# Designing a minibinder for a Bacillaceae tail terminator

The target is a tail terminator protein from Bacillaceae, and the sequence used here may cover just one domain of it.

Target sequence: MIQNKPLKDIHREIRAKVREVLEQAPELAEIKRIVYGDKVRVGTLHTPAIWIVPEPYAPNLVGGKTADHDIRFNFVVLVKANDPEQALEKAHDLALTVYDVLVKDRTLGGTVSDVRATQIDPAYEMGNNTQVCWSAVQFDFRVKRRE

The binding site spans several strands, their neighboring loops and a small piece of helix, mixing hydrophobic side chains with charged ones. The binder is a helical protein of 69 residues that meets this surface with its second and fourth helices.

Starting binder: MKSLEELMEEALDARDIRAFARYALEYLAEFGAKDRENGRRIFASYGGRARFDPSARVAIQLLLERLDQ

All structures and outcomes here come from computation, with effects on binding inferred from predicted complexes and never measured. Each trial is compared with the current lead, the best design up to that point.

## Trial 1: R18Q

Arg18, in the binder's second helix, hydrogen bonds to the backbone of target Ala123 and lies against Tyr124. What happens when it becomes a neutral glutamine?

Result: The modelled interaction is about the same, and the starting design remains the lead. Gln18 gives up the old contacts but hydrogen bonds to the backbone of target Glu125. One backbone partner appears to substitute for another, so a positive charge seems dispensable.

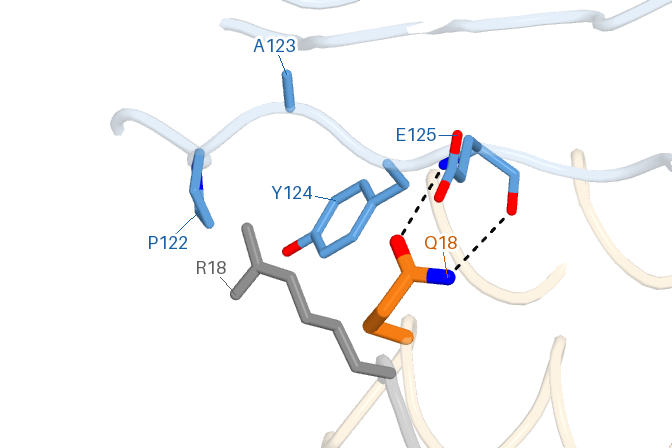
R18Q beside target Pro122, Ala123, Tyr124 and Glu125, with the old side chain gray, the new one orange and target residues blue. Only one of the repeated predictions is pictured each time, with dashes for its possible hydrogen bonds; the text goes by what most predictions agree on, which may be fewer bonds.

## Trial 2: R18E

How does the design fare if the same Arg18, with its links to target Ala123 and Tyr124, becomes a negatively charged glutamate?

Result: The calculation strongly disfavors the swap, and it is dropped. No reliable pose emerges, so new contacts cannot be described. Since the similarly sized glutamine is tolerated, charge is a plausible cause: glutamate cannot donate a hydrogen bond to a backbone carbonyl, and target Asp121 and Glu125 may repel it.

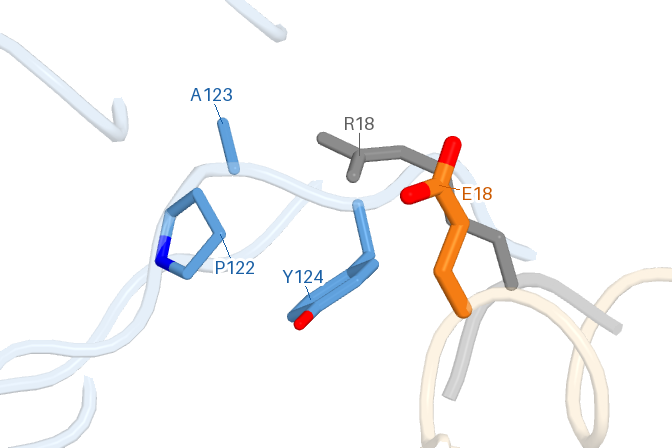
R18E with target Pro122, Ala123 and Tyr124.

## Trial 3: S55N

Ser55, in the binder's fourth helix, hydrogen bonds to target Gln119 and Asp121. What does the somewhat longer asparagine do here?

Result: The modelled interaction gets stronger, and this design becomes the current lead. Asn55 keeps the bond to Asp121, exchanges Gln119 for Trp134 and rests against Tyr124. Elsewhere, binder Asp68 gains a salt bridge to target Arg41. A compact amide can both donate and accept hydrogen bonds, which probably suits a spot bordered by a carboxylate and a tryptophan NH.

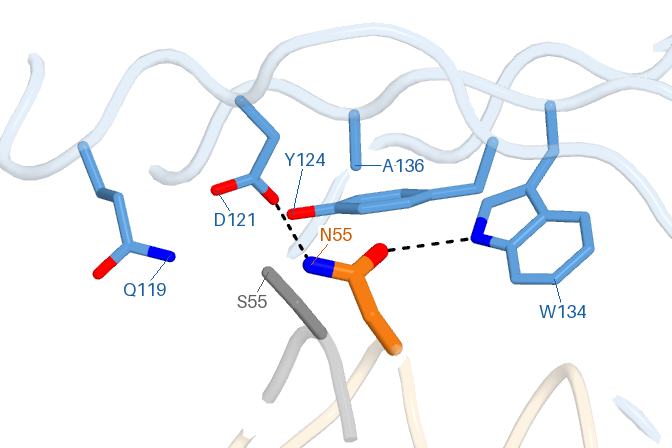
S55N among target Gln119, Asp121, Tyr124, Trp134 and Ala136.

## Trial 4: P54I

Next door, binder Pro54 sits against target Glu55. What follows from replacing its ring with a branched isoleucine?

Result: This swap is strongly favored by the calculation and is carried forward with Asn55. Ile54 reaches target Val53, Asn74 and Val76 on the strands. The likely benefit is that its hydrocarbon side chain covers a largely nonpolar patch that proline leaves unused.

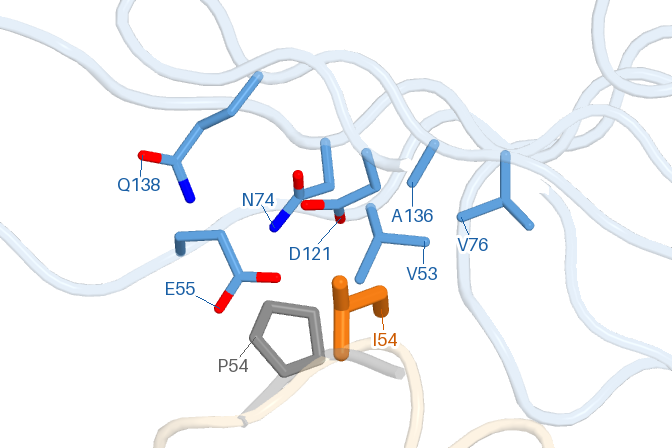
P54I with target Val53, Glu55, Asn74, Val76, Asp121, Ala136 and Gln138.

## Trial 5: L63F

Leu63, farther along the binder's fourth helix, touches target Met126. How does an aromatic phenylalanine compare?

Result: The modelled interaction weakens, so leucine stays. Phe63 still meets Met126 and finds no additional partner. The contacts do not explain the loss, though a broad, rigid ring may fit this space less comfortably.

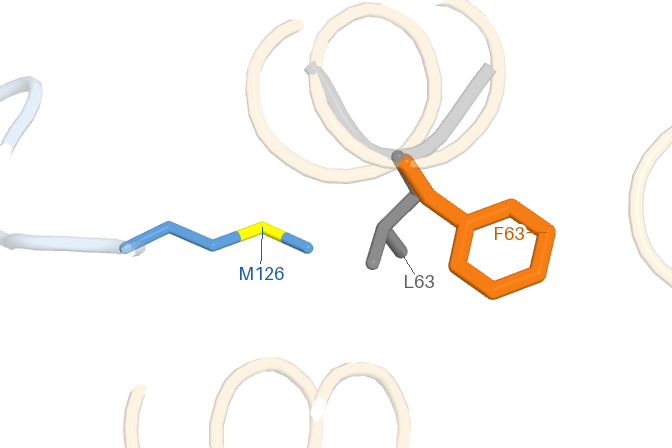
L63F next to target Met126.

## Trial 6: A24G/F31L/Y46L

Binder Ala24 is in the second helix, Phe31 in a loop and Tyr46 in the third helix, and none makes steady contact with the target. What if they become glycine, leucine and leucine, respectively?

Result: The combination is favored by the calculation, and all three swaps join the current lead. The new residues make no steady target contact either, leaving the gain unexplained by the interface. A shift in the binder's own packing is possible, but no single swap can be credited.

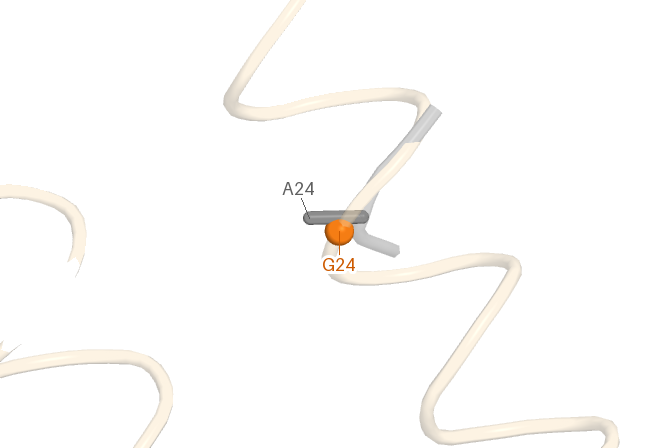
A24G, with no target residue close enough to be drawn.

## Trial 7: N55W

Binder Asn55 hydrogen bonds to target Asp121 and Trp134 while touching Tyr124. What is the effect of a large tryptophan in its place?

Result: The modelled interaction gets much weaker, and asparagine is retained. Trp55 keeps only the Tyr124 contact. In the second helix, binder Arg18 also loses Ala123 and Tyr124, and Leu25 loses Gly127. The bulky ring probably both sacrifices the hydrogen bonds and nudges the neighboring helix out of position.

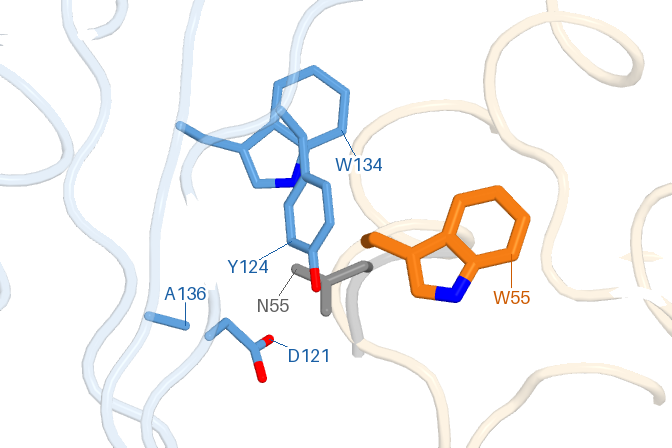
N55W with target Asp121, Tyr124, Trp134 and Ala136.

## Trial 8: L25Y

Leu25, in the binder's second helix, nestles against Met126 and Gly127 in a target loop. What changes with tyrosine?

Result: The calculation disfavors it, leaving the current lead in place. Tyr25 holds no steady contact with the target. Its longer, stiffer side chain may be unable to settle against the loop as leucine does.

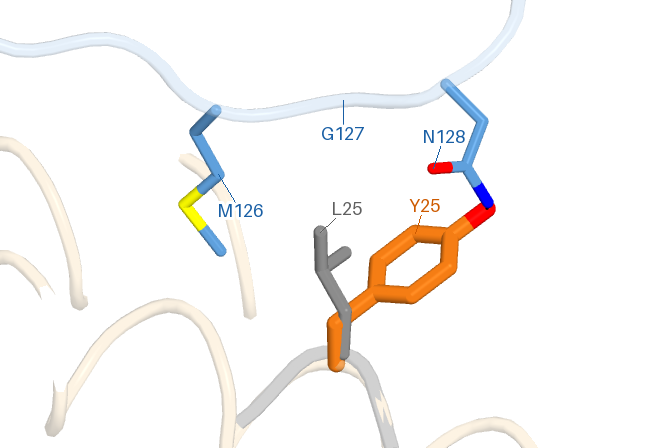
L25Y near target Met126, Gly127 and Asn128.

## Trial 9: R18V/L63R/R66L

Binder Arg18 engages target Ala123 and Tyr124, and Leu63 touches Met126. Arg66, in the fourth helix, only brushes Met126, Gly127, Asn128 and Thr130. How do valine at 18, arginine at 63 and leucine at 66 work together?

Result: The trio is heavily disfavored by the calculation and is discarded. Val18 has no backbone bond and merely grazes Tyr124. Arg63 touches Met126 and hydrogen bonds to its backbone, while Leu66 also meets Met126. Binder Ile17 loses Trp134, and Leu25 loses Met126. The missing bond at 18 and crowding around Met126 could both contribute, but their effects cannot be separated.

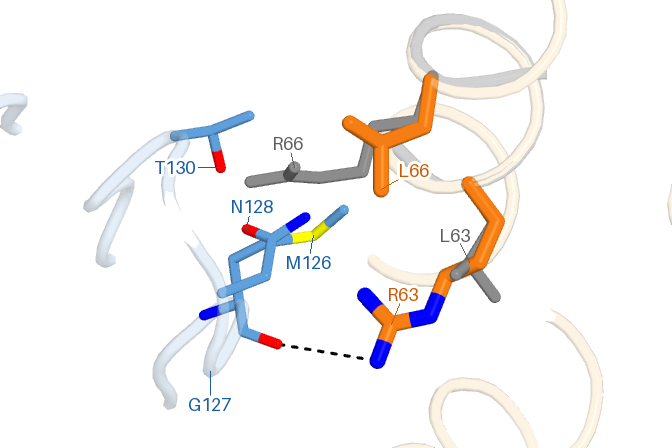
R66L and L63R with target Met126, Gly127, Asn128 and Thr130.

## Trial 10: Q61T

In the current lead, Gln61 of the binder's fourth helix makes only glancing contact with target Asp38, Lys39, Val40 and Trp51. What does a shorter threonine do?

Result: The calculation shows no clear preference, so Gln61 stays. Thr61 hydrogen bonds to the backbone of Asp38. At the interface's edge, such a bond may do little more than replace one with water.

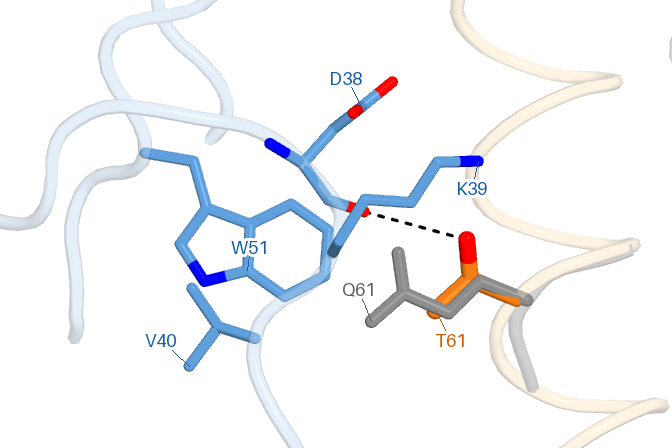
Q61T beside target Asp38, Lys39, Val40 and Trp51.

## Trial 11: I54T/N55D/D68Q

Binder Ile54 covers target Val53, Asn74 and Val76, and Asn55 bonds to Asp121 and Trp134 beside Tyr124. Asp68, near the end of the same helix, now only skims Arg41. What if they become threonine, aspartate and glutamine, respectively?

Result: The modelled interaction is weaker, and none of the swaps is kept. Thr54 hydrogen bonds to target Glu55 and Asn74 but leaves both valines. Asp55 retains Tyr124 and Trp134 yet brings a negative charge close to Asp121, and Gln68 has no steady partner. Elsewhere, binder Val58 gains Trp51 and Arg66 bonds to the Thr130 backbone. Lost nonpolar contact and charge repulsion are both plausible costs, though neither is tested alone.

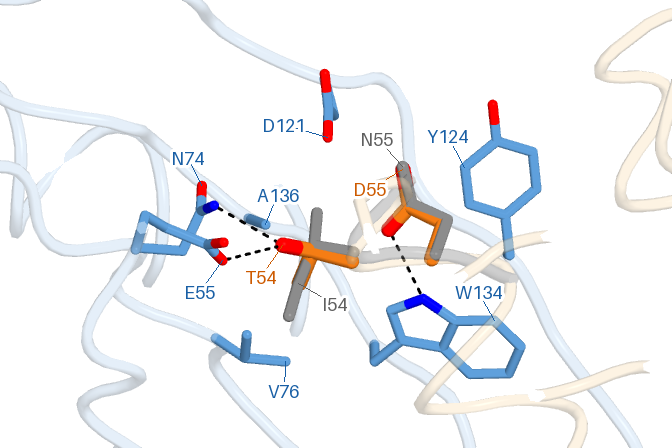
I54T and N55D with target Glu55, Asn74, Val76, Asp121, Tyr124, Trp134 and Ala136.

## Trial 12: Q61E

Binder Gln61 lightly touches target Trp51 and the loop from Asp38 to Val40. What happens when its amide becomes the carboxylate of glutamate?

Result: Predicted binding is essentially unchanged, and the current lead stands. Glu61 lies along target Lys39 and forms a salt bridge with it. Binder Arg66 gains a bond to the Thr130 backbone, while Ile17 loses Trp134. These shifts may cancel, or the salt bridge may be too exposed to add much.

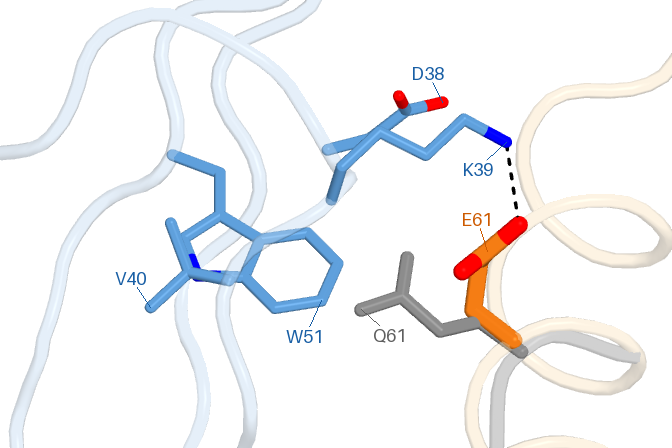
Q61E with target Asp38, Lys39, Val40 and Trp51.

## Trial 13: V58A

Val58, in the binder's fourth helix, presses against target Trp134. What comes of trimming it to alanine?

Result: The swap is sharply disfavored by the calculation, and valine remains. The complex cannot be placed with confidence, so Ala58's contacts are unknown. Removing valine's branches probably leaves a gap over Trp134 in the heart of the interface.

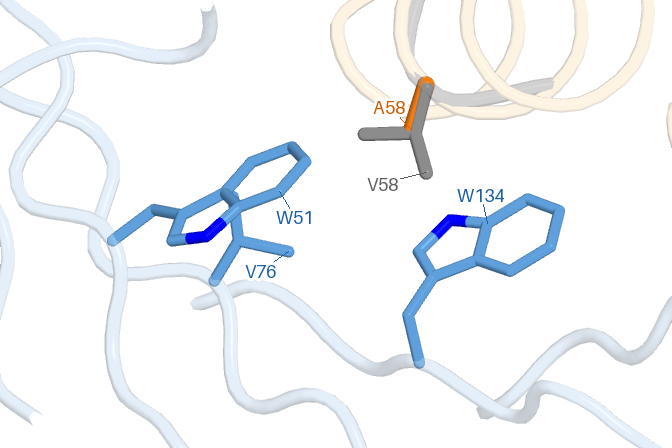
V58A laid onto the current lead's pose, with target Trp51, Val76 and Trp134.

## Trial 14: L62I

One helical turn away, binder Leu62 contacts target Val42, Met126, Val132 and Trp134. How does its isomer isoleucine compare?

Result: The two come out about level in the calculation, and leucine is kept. Ile62 holds Met126, Val132 and Trp134 but not Val42. Binder Ala59 gains Met126, Arg66 bonds to the Thr130 backbone, and Ile17 loses Trp134. This hydrophobic patch seems to accept either shape at the same size.

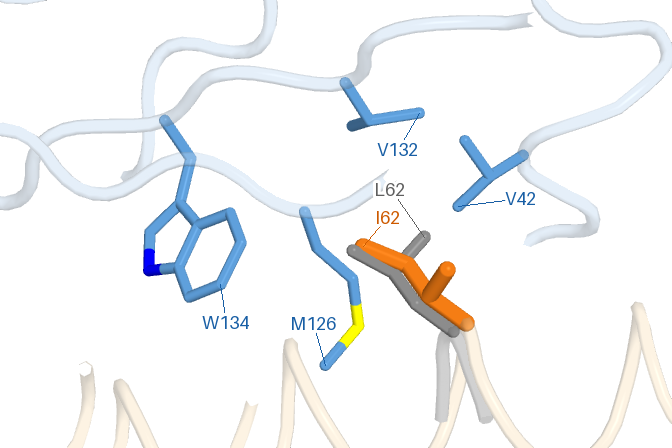
L62I among target Val42, Met126, Val132 and Trp134.

## Trial 15: R57H

Arg57, in the binder's fourth helix, forms a salt bridge with target Glu55. What does histidine make of this position?

Result: The modelled interaction holds roughly steady, so the swap is not adopted. His57 instead bonds to the backbone of target Asp38 and leans on Trp51, which binder Val58 now touches too. The new contacts may offset the lost salt bridge.

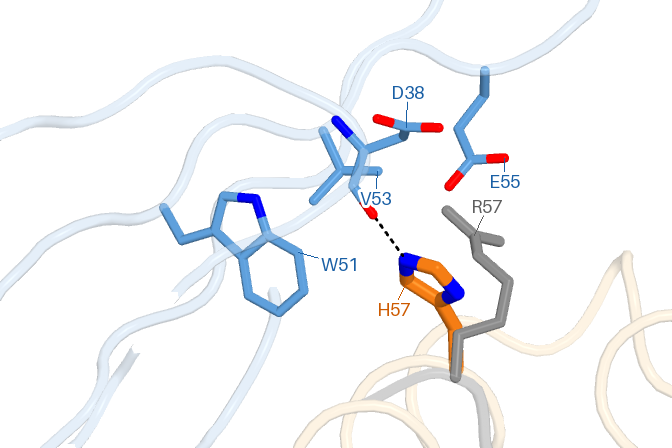
R57H with target Asp38, Trp51, Val53 and Glu55.

## Trial 16: Q61Y

What if binder Gln61, loosely placed by target Asp38, Lys39, Val40 and Trp51, becomes an aromatic tyrosine?

Result: The calculation neither favors nor disfavors it, and glutamine stays. Tyr61 bonds to the backbones of Lys39 and Val40 and lies against both residues and Trp51. As with threonine and glutamate, added contact brings no predicted gain, suggesting a permissive position.

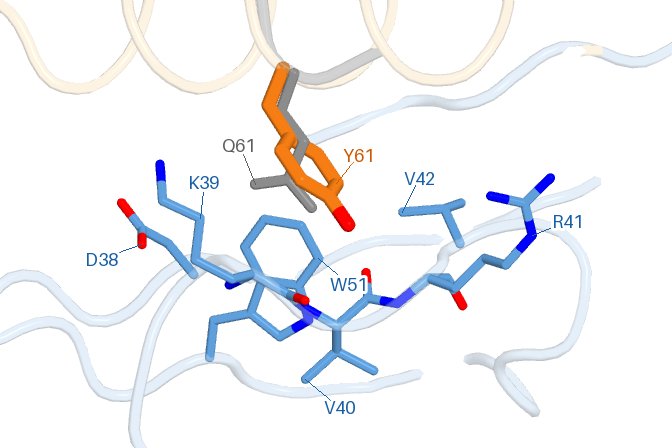
Q61Y with target Asp38, Lys39, Val40, Arg41, Val42 and Trp51.

## Trial 17: A59P

Ala59, within the binder's fourth helix, touches target Trp134. What is the effect of proline here?

Result: The modelled interaction becomes weaker, and alanine is retained. Pro59 still touches Trp134, but binder Leu62 no longer does. Proline lacks the backbone NH used in helical hydrogen bonding, so it may distort the helix enough to shift Leu62.

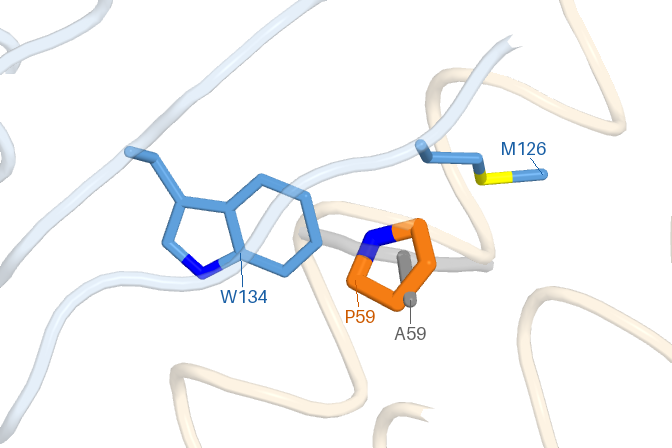
A59P beside target Met126 and Trp134.

## The overall best design

The best design is the one from trial 6, carrying A24G/F31L/Y46L/P54I/S55N. The calculation strongly favors it over the start, and its interface is predicted with confidence.

Final binder: MKSLEELMEEALDARDIRAFARYGLEYLAELGAKDRENGRRIFASLGGRARFDINARVAIQLLLERLDQ

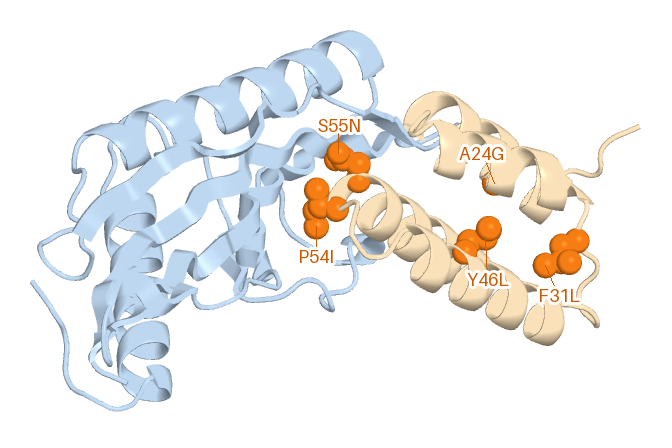
The whole final complex, with the target pale blue, the binder pale orange and side chains that differ from the start as orange spheres.

## What this target wants from a binder

The predictions favor a fourth helix that lays aliphatic side chains across the target's strands: isoleucine at binder position 54 over Val53 and Val76, valine at 58 against Trp134, and leucine or isoleucine at 62 among Met126, Val132 and Trp134. Position 55 does best with a compact, neutral amide linking target Asp121 and Trp134.

Around the target's Tyr124 and Met126, the predictions favor leucines at binder positions 25 and 63 and a hydrogen bond donor, arginine or glutamine, at 18. Binder Ile17 and Ala21 also touch this region, and Glu65 contacts target Arg41, Val42 and Gly43, but these three are untested. Position 57 accepts arginine or histidine, and 61 tolerates varied side chains without predicted benefit.

The changes to avoid, according to the predictions, are glutamate at 18, alanine at 58, proline at 59 and the aromatic replacements tried at 25, 55 and 63. An acidic residue facing target Asp121 is also suspect, although it appears only alongside other swaps.